The target is the UPF0342 protein lmo2223 from Listeriaceae.

Target sequence: MAVNIYDLAHDLDKGIRETPEFISLQDAYREVNENADAKAKFERFRDVQVTIQEKQMTGQEIDDETVDVAQQVAQEVQENELIVKLMEKEQAMSTIINDLNRIIMTPLQDLYNVAND

Starting minibinder sequence: SPISKRQYIEYIFGIHGAVEKIRKMLINGDPRAAEALRHYIKLFRERLAIVEKARRESPEPNENEEELIKHFRINIKQFEAFLEEAEIAERQ

The predicted pose of the binder on its target:
């Protein structure tokens, strides 16, 4: 009988959801979203990130007002334990997802001889 | 000389913005993720060198420089790991 690869993928989905890393990320997201102050600060931080990233991409210099606002927002995020926790859990989960993707890609990696020569 | 307040803000927000952009690209399966990762790794290495030079020339520890060096090193390592996977997907 042929292997049903999508049954295995569903098992992996279930496994990911049961990891302490995923559960911790879910909890961290909930805690930020349930705290109006933390949620507002995180949203402002993301808005400033977009603004600065857009200026960097177009070679524009950021003005002094934007620098002052960005410094205040960055400090507020770093002082907020809920937001710091969320960002740490996001990075931890990204590492796990990347490790799993690397494993999934090994058959193609082996076929293309990227690592074997 | 020490990095300026403007450089600190540009660098730290650049790191956070790149992390968010790469995360979204990987989740969505964006085929240009490898190109974006190569761009950010090069940029982060260039900026890390600037901050490391500033630290070597500083007579006293600077919290902003230490924070940036930590973040650049961590994210370069993570982006390099992501790039290996993205290059396989790019070939398809």
């Amino acid at each position: 009988m042929a292997v049903n690869i999508y049954d295995l993928a569903h098992d992996l989905d279930k496994g990911i959801r049961e990891t302490p890393e995923f559960i911790s990320l879910q909890d961290a997201y909930r805690e930020v979203n349930e705290n109006a102050d933390a949620k507002a600060k995180f949203e402002r931080f993301r808005d400033v990130q977009v603004t600065i990233q857009e200026k960097q991409m177009t070679g524009q210099e950021i003005d002094d007002e934007t620098v002052d606002v960005a410094q205040q927002v960055a400090q507020e995020v770093q002082e907020n334990e809920l937001i710091v926790k969320l960002m740490e859990k996001e990075q931890a989960m990204s590492t796990i997802i990347n490790d799993l993707n690397r494993i999934i890609m090994t058959p193609l990696q082996d076929l293309y001889n990227v690592a074997n020569d | 000389s020490p990095i300026s307040k403007r450089q600190y803000i540009e660098y730290i927000f650049g790191i956070h913005g790149a992390v968010e952009k790469i995360r979204k690209m990987l989740i969505n399966g964006d085929p240009r993720a490898a190109e974006a990762l190569r761009h950010y790794i090069k940029l982060f290495r260039e900026r890390l060198a600037i901050v490391e030079k500033a630290r070597r020339e500083s007579p006293e520890p600077n919290e902003n420089e230490e924070e940036l060096i930590k973040h650049f090193r961590i994210n370069i390592k993570q982006f390099e790991a992501f790039l290996e996977e993205a290059e396989i997907a790019e070939r398809q």

All structures and outcomes described here are computed predictions, and none comes from an experiment.

Trial 1 makes the substitution Phe82Ala in the binder's third helix, and predicted binding is weaker than for the starting design. Phe82 rests against target Ser94 and Asn98. Alanine keeps only a methyl group of that large side chain, so the likely cost is the surface the ring covers. The variant cannot be placed on the target reliably, which leaves its own contacts unknown. The starting design remains the current lead.

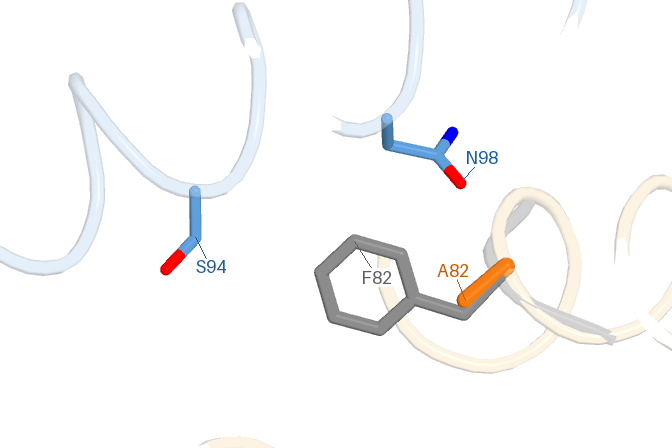
Phe82Ala is laid onto the earlier pose beside target Ser94 and Asn98, with the old side chain gray, the new one orange and target residues blue. Only one of the repeated predictions is pictured each time, with dashes for its possible hydrogen bonds; the text goes by what most predictions agree on, which may be fewer bonds.

In trial 2, Glu10Gln in the first helix leaves predicted affinity about the same. Both residues form a backbone hydrogen bond with target Gln56, although only glutamate also packs against it. Elsewhere, binder Tyr40 loses a hydrogen bond to target Gln53, and binder Arg23 comes to rest on target Glu90. The negative charge at position 10 seems to matter little, and the substitution is not kept.

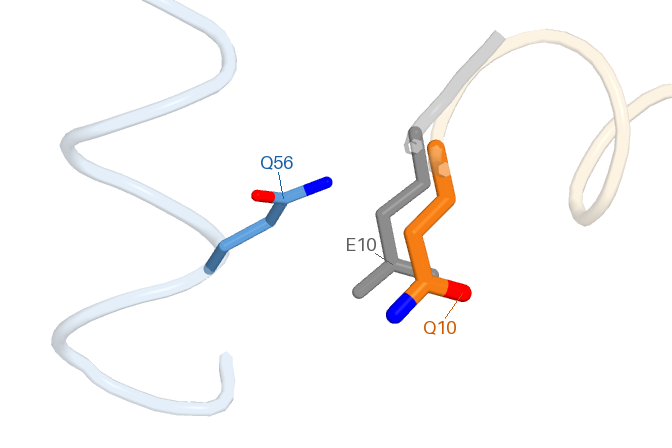
Glu10Gln is shown with target Gln56.

Trial 3 tests Arg6Ala, also in the first helix, and ranks level with the current lead. Arg6 forms a salt bridge with target Asp64, hydrogen-bonds to the backbone of Ile62 and lies against Val67, whereas alanine only grazes Val67. The binder shifts, bringing its Tyr8 against target Gln71 and its Leu26 to target Asn98 and Asn101. These contacts may offset the loss, or the salt bridge may be worth little in competition with water. Arg6 stays.

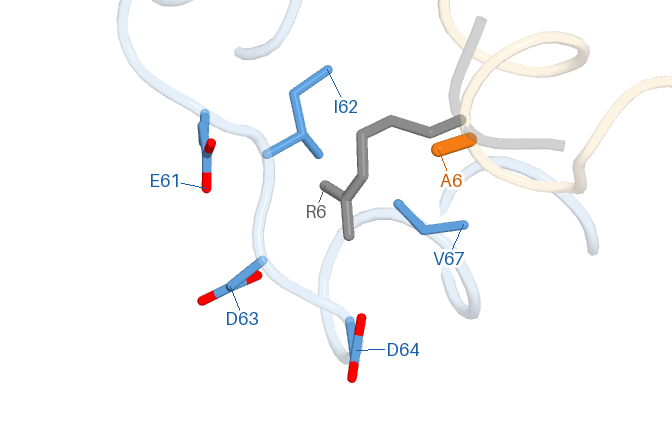
Arg6Ala is shown with target Ile62, Asp64, Val67 and their neighbours.

With Ile88Arg, near the end of the third helix, trial 4 produces no clear change in predicted binding. Isoleucine packs against target Gln109, while arginine gives up that contact and sits near another positive charge, target Arg102. The pose moves here too, and new contacts from binder Leu26 and Phe82 may balance the repulsion. The current lead keeps Ile88.

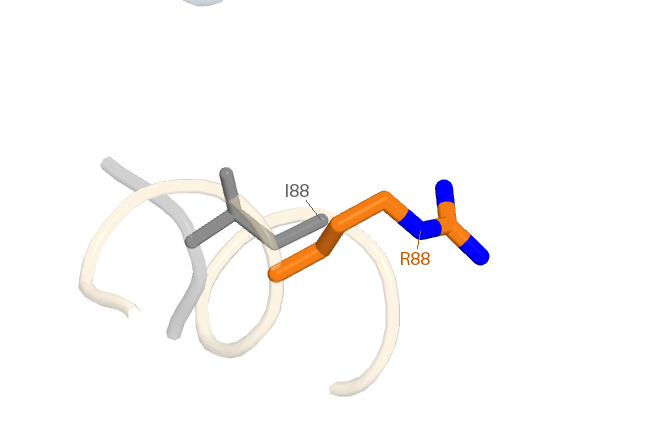
Ile88Arg is shown with the old binder laid onto the new pose and no target residue near enough to draw.

Trial 5 introduces Glu67Tyr in the third helix, and predicted affinity increases. Glutamate hydrogen-bonds to target Gln78, and tyrosine packs against that residue instead. Binder Tyr8 now supplies a hydrogen bond to Gln78, while the one from binder Tyr40 to target Gln53 disappears. A plausible reading is that the glutamine gains the cover of an aromatic ring while still having a polar partner. This variant becomes the current lead.

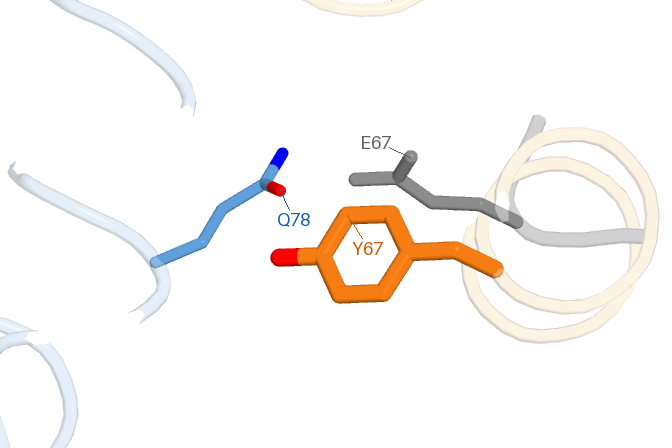
Glu67Tyr is shown with target Gln78.

Ile12Phe, in the first helix, is trial 6, and it is predicted to strengthen binding. Isoleucine makes only a glancing contact with target Gln78. The longer phenylalanine reaches target Phe45, Ala74 and Val77, and burying this nonpolar patch probably accounts for the gain. Among other adjustments, binder Tyr8 adds packing against target Ala74 and a hydrogen bond to Gln75, while binder Lys5 loses a hydrogen bond to target Gln71. Phe12 is carried forward alongside Tyr67.

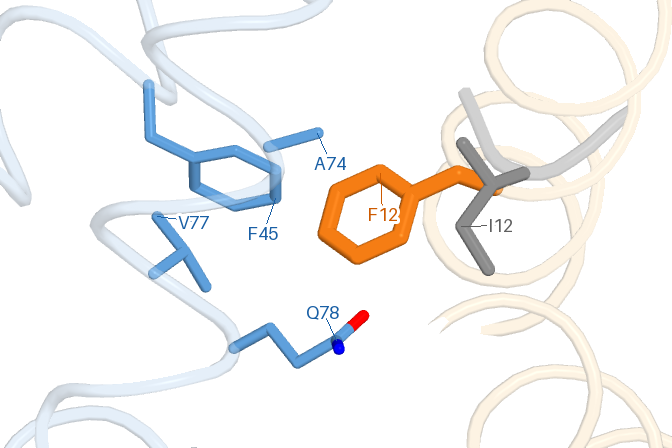
Ile12Phe is shown with target Phe45, Ala74, Val77 and Gln78.

Trial 7 makes Tyr8His, one helical turn away, and the ranking holds steady. Tyrosine lies against target Gln71 and Ala74 and hydrogen-bonds to Gln75 and Gln78. Histidine hydrogen-bonds to Gln71 and Gln78, and binder Ile9 and Phe12 pick up some packing. A smaller polar ring apparently serves this glutamine-rich surface about equally well. The current lead retains Tyr8.

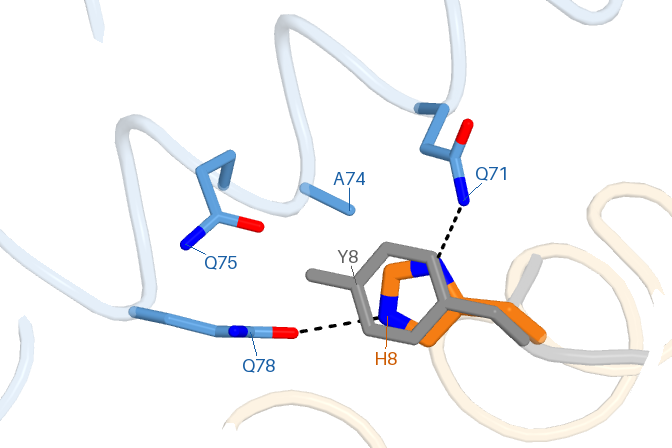
Tyr8His is shown with target Gln71, Ala74, Gln75 and Gln78.

In trial 8, Gln92His changes the binder's last residue, with predicted affinity essentially unchanged. Glutamine just brushes target Asn113, and histidine settles against target Tyr112. Chain ends tend to be mobile, which may be why the added contact counts for little. The substitution is set aside.

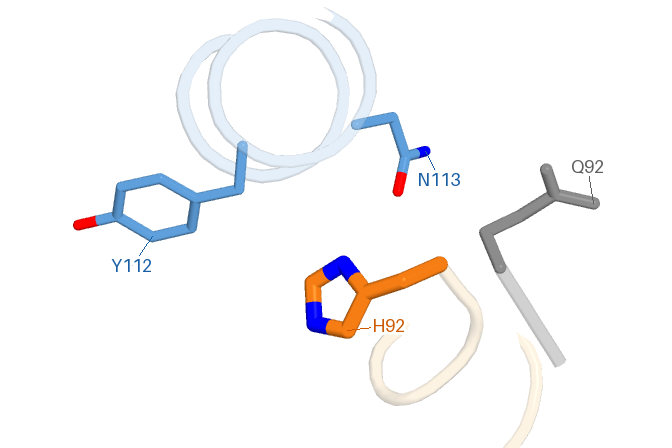
Gln92His is shown with target Tyr112 and Asn113.

Trial 9, Glu85Tyr in the third helix, ranks about the same as the current lead. Glutamate both packs against target Arg102 and forms a salt bridge with it, while tyrosine keeps only the packing. Binder Ile88 regains contact with target Gln109, but binder Tyr8 and Asn64 lose their hydrogen bonds to target Gln75. A ring against arginine may be a fair exchange for the charge pair. Glu85 remains.

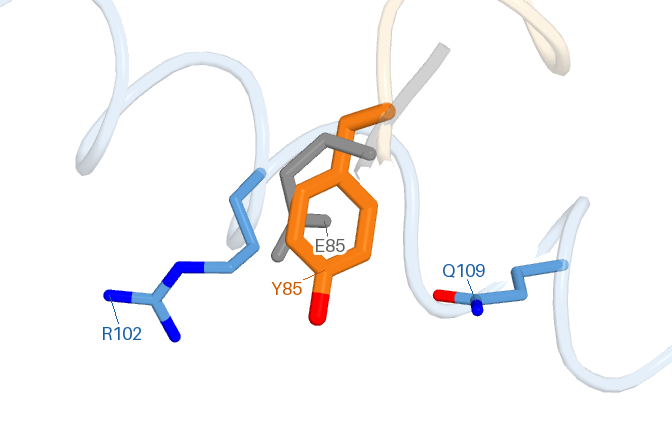
Glu85Tyr is shown with target Arg102 and Gln109, the old binder laid onto the new pose.

Trial 10 puts Phe13Ile into the first helix, and predicted binding is far weaker. Phenylalanine spans two helical stretches of the target, touching Phe45, Val48, Gln49 and Ile52 on one and Ala70 and Ala74 on the other. Isoleucine holds the first group but reaches neither alanine. The binder also shifts, and its Tyr8 loses contact with target Ala74 and Gln75. Hydrophobic character alone seems insufficient at a site that suits the length and flat shape of a ring. Phe13 stays.

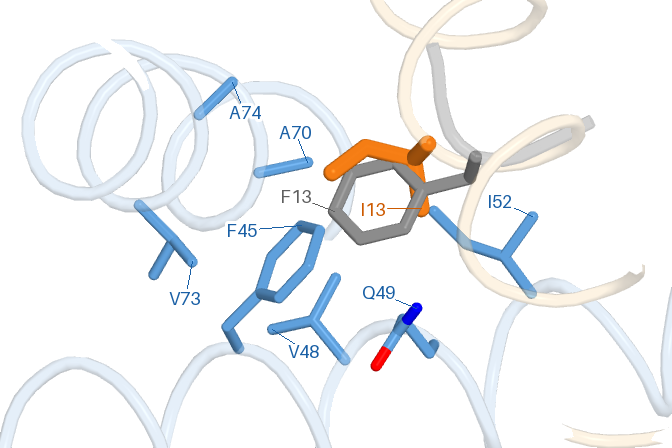
Phe13Ile is shown with target Phe45, Val48, Gln49, Ile52, Ala70, Val73 and Ala74.

Glu20Asp, further along the first helix, makes no real difference to predicted affinity in trial 11. Glutamate forms a salt bridge with target Arg46 and a hydrogen bond with Gln49. The shorter aspartate keeps the hydrogen bond, loses the salt bridge and lies near the like charge of target Glu90. This suggests that the charge pair contributes little. The current lead is unchanged.

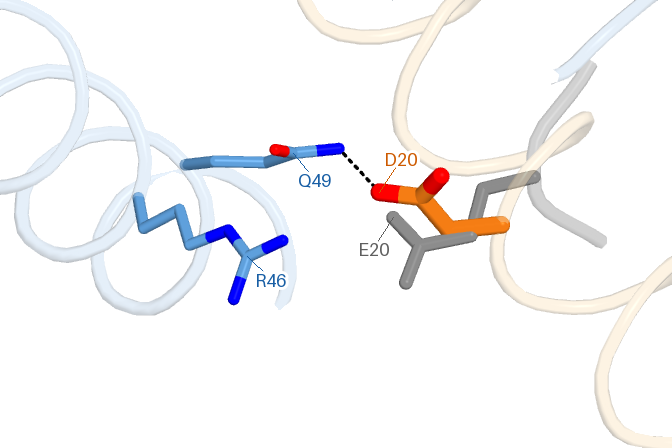
Glu20Asp is shown with target Arg46 and Gln49.

Trial 12 tests Gln78Leu in the binder's third helix, and predicted binding is comparable. The binder's glutamine hydrogen-bonds to target Gln91 and Thr95 and packs against Gln91, whereas leucine offers just the packing. Polar groups must shed water to pair with each other, so the net value of those hydrogen bonds may be small. Leucine is not adopted.

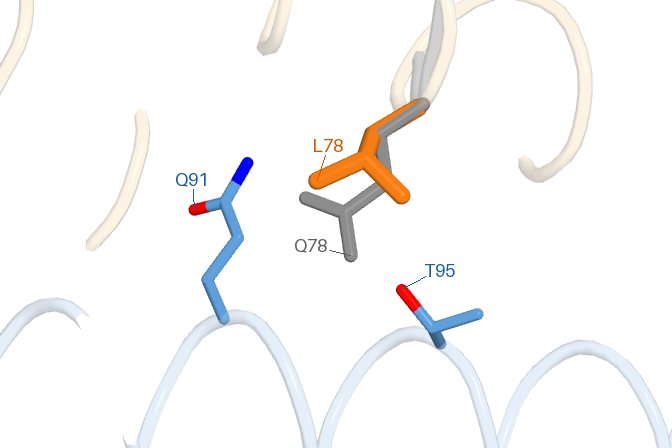
Gln78Leu is shown with target Gln91 and Thr95, the old binder laid onto the new pose.

In trial 13, Ile9Val in the first helix ranks better. Valine is one carbon smaller and touches the same target residues, Ala70 and Gln71, and the neighbouring binder Tyr8 gains packing against target Gln75. The smaller side chain might let the helix seat more comfortably, but the contacts do not clearly explain the result. Val9 joins Phe12 and Tyr67 in the current lead.

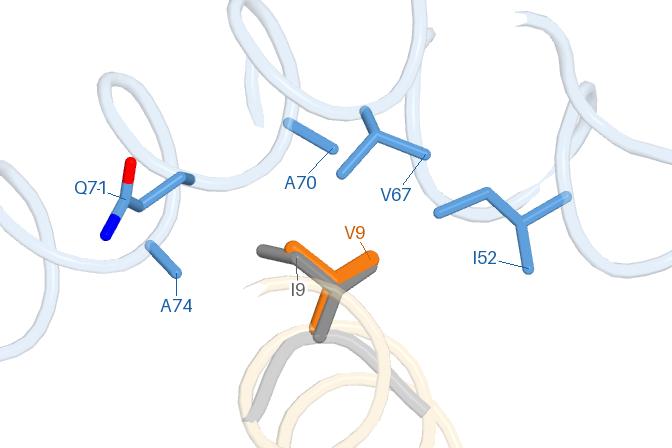
Ile9Val is shown with target Ile52, Val67, Ala70, Gln71 and Ala74.

Trial 14 makes Leu26Ser late in the first helix, and predicted affinity stays about where it is. The backbone hydrogen bond with target Asn101 persists, and serine adds another hydrogen bond to the same residue. Binder Arg23 also packs against target Glu90. Since a bulky nonpolar residue and a small polar one fare alike, the side chain here appears to matter little. Leu26 is retained.

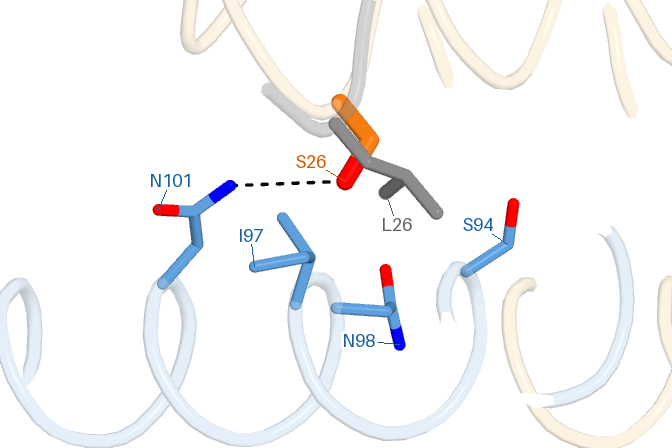
Leu26Ser is shown with target Ser94, Ile97, Asn98 and Asn101.

Ala89Tyr, near the end of the third helix, neither raises nor lowers the ranking appreciably in trial 15. Alanine has no lasting contact with the target. Tyrosine reaches target Met105 and hydrogen-bonds to the backbone of Asn101. These contacts look favorable, and it is unclear why they bring no benefit. The substitution is not carried forward.

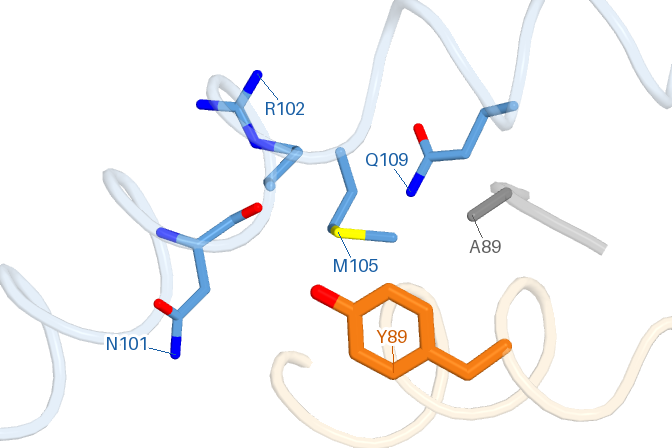
Ala89Tyr is shown with target Asn101, Arg102, Met105 and Gln109, the old binder laid onto the new pose.

Trial 16 introduces Tyr8Ser in the first helix, and predicted affinity decreases. In the current lead, Tyr8 lies across target Gln71, Ala74 and Gln75 and hydrogen-bonds to Gln75 and Gln78. Serine maintains none of these contacts, and binder Asn64 also loses its hydrogen bond to Gln75. Taken with the tolerated histidine, this suggests that position 8 needs a side chain long enough to reach the glutamines, and that serine's hydroxyl falls short. Tyr8 stays.

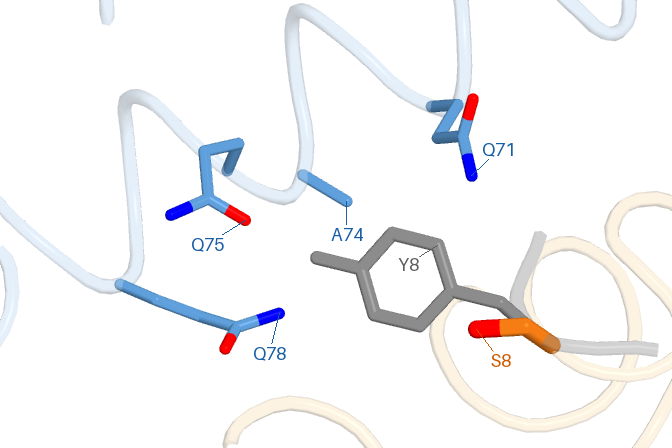
Tyr8Ser is shown with target Gln71, Ala74, Gln75 and Gln78.

Trial 17 applies Phe13Ile to the current lead, which now carries Val9, and the substitution is predicted to weaken binding. Isoleucine touches target Phe45, Gln49 and Ile52 but lacks the ring's contacts with Val48, Ala70 and Ala74. The penalty is less severe than in trial 10, yet both variants lose the two alanines, which supports the idea that bridging to them matters. Phe13 is kept.

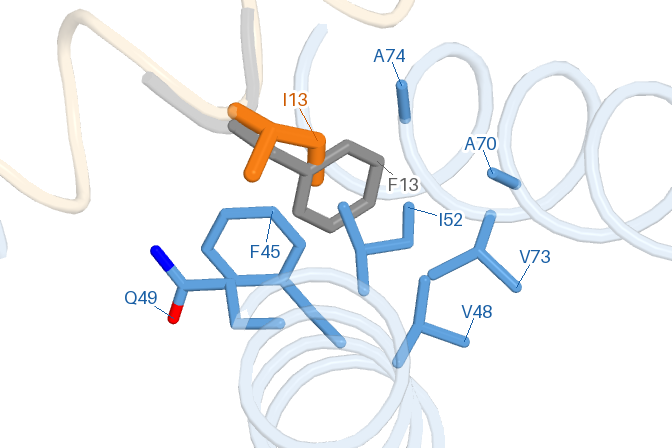
Phe13Ile is shown among target Phe45, Val48, Gln49, Ile52, Ala70, Val73 and Ala74.

In trial 18, Phe12Tyr in the first helix ranks worse. Tyrosine still packs against target Phe45 and Ala74 and adds a hydrogen bond to the backbone of Ala74, but contact with Val77 is gone. Despite some new packing elsewhere, binder Tyr8 no longer rests on target Gln75, and binder Asn64 loses its hydrogen bond to target Gln78. The hydroxyl is probably costly to fit into this nonpolar patch, even with a partner. The current lead keeps Phe12.

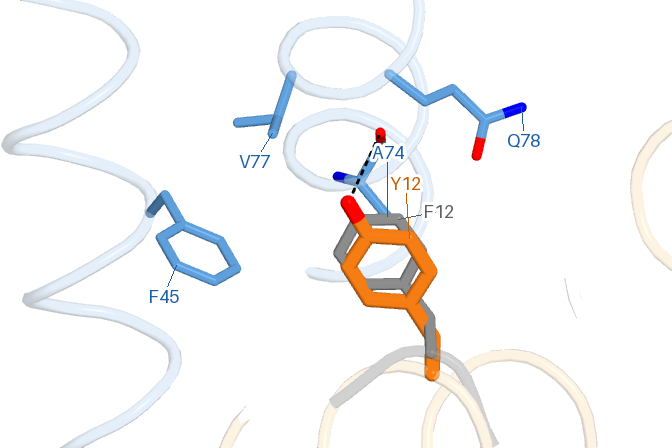
Phe12Tyr is shown with target Phe45, Ala74, Val77 and Gln78.

Trial 19 tests Ala89Leu in the third helix, and predicted binding is much the same. Neither alanine nor leucine makes a persistent contact with the target, so the extra hydrophobic bulk presumably has nothing to cover. Ala89 remains.

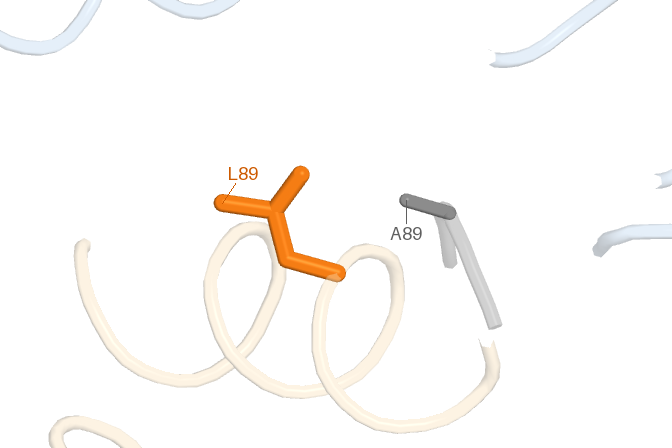
Ala89Leu is shown with the old binder laid onto the new pose and no target residue near enough to draw.

The best design overall is the one from trial 13, Ile9Val+Ile12Phe+Glu67Tyr. It ranks far better than the starting design, and its interface is predicted with confidence.

Final sequence: SPISKRQYVEYFFGIHGAVEKIRKMLINGDPRAAEALRHYIKLFRERLAIVEKARRESPEPNENEEYLIKHFRINIKQFEAFLEEAEIAERQ

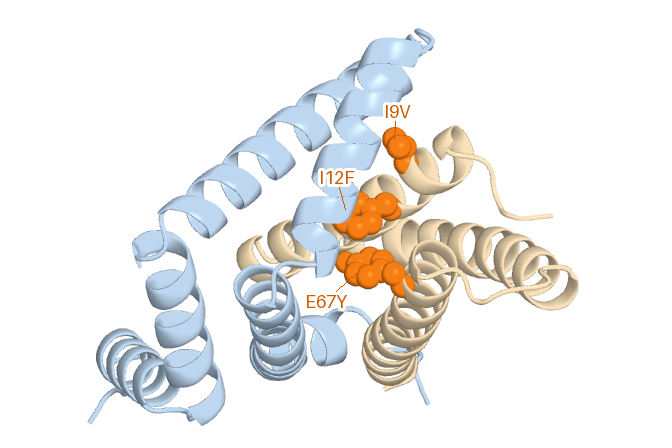
The final complex is shown with the target pale blue, the binder pale orange and the side chains from Ile9Val+Ile12Phe+Glu67Tyr as orange spheres.

Against this target, the predictions favor a first helix that places phenylalanines at positions 12 and 13. Binder Phe12 covers target Phe45, Ala74 and Val77, and binder Phe13 bridges from target Phe45, Val48, Gln49 and Ile52 to Ala70 and Ala74. Around this core, they favor a compact valine at position 9, a hydrogen-bonding ring such as tyrosine or histidine at position 8, and tyrosine over glutamate at position 67, against target Gln78. Further along the third helix, position 82 fares better with a large ring facing target Ser94 and Asn98.

The changes to avoid, all predicted to weaken binding, are replacing the ring at position 13 with isoleucine, adding a hydroxyl to the ring at 12, and cutting position 8 or 82 down to a small side chain. The single substitutions tried at binder positions 6, 10, 20, 26, 78, 85, 88, 89 and 92 leave predicted affinity about the same, even when salt bridges are lost or hydrogen bonds come and go. The predictions therefore favor well-fitted aromatic packing over additional polar contacts around it.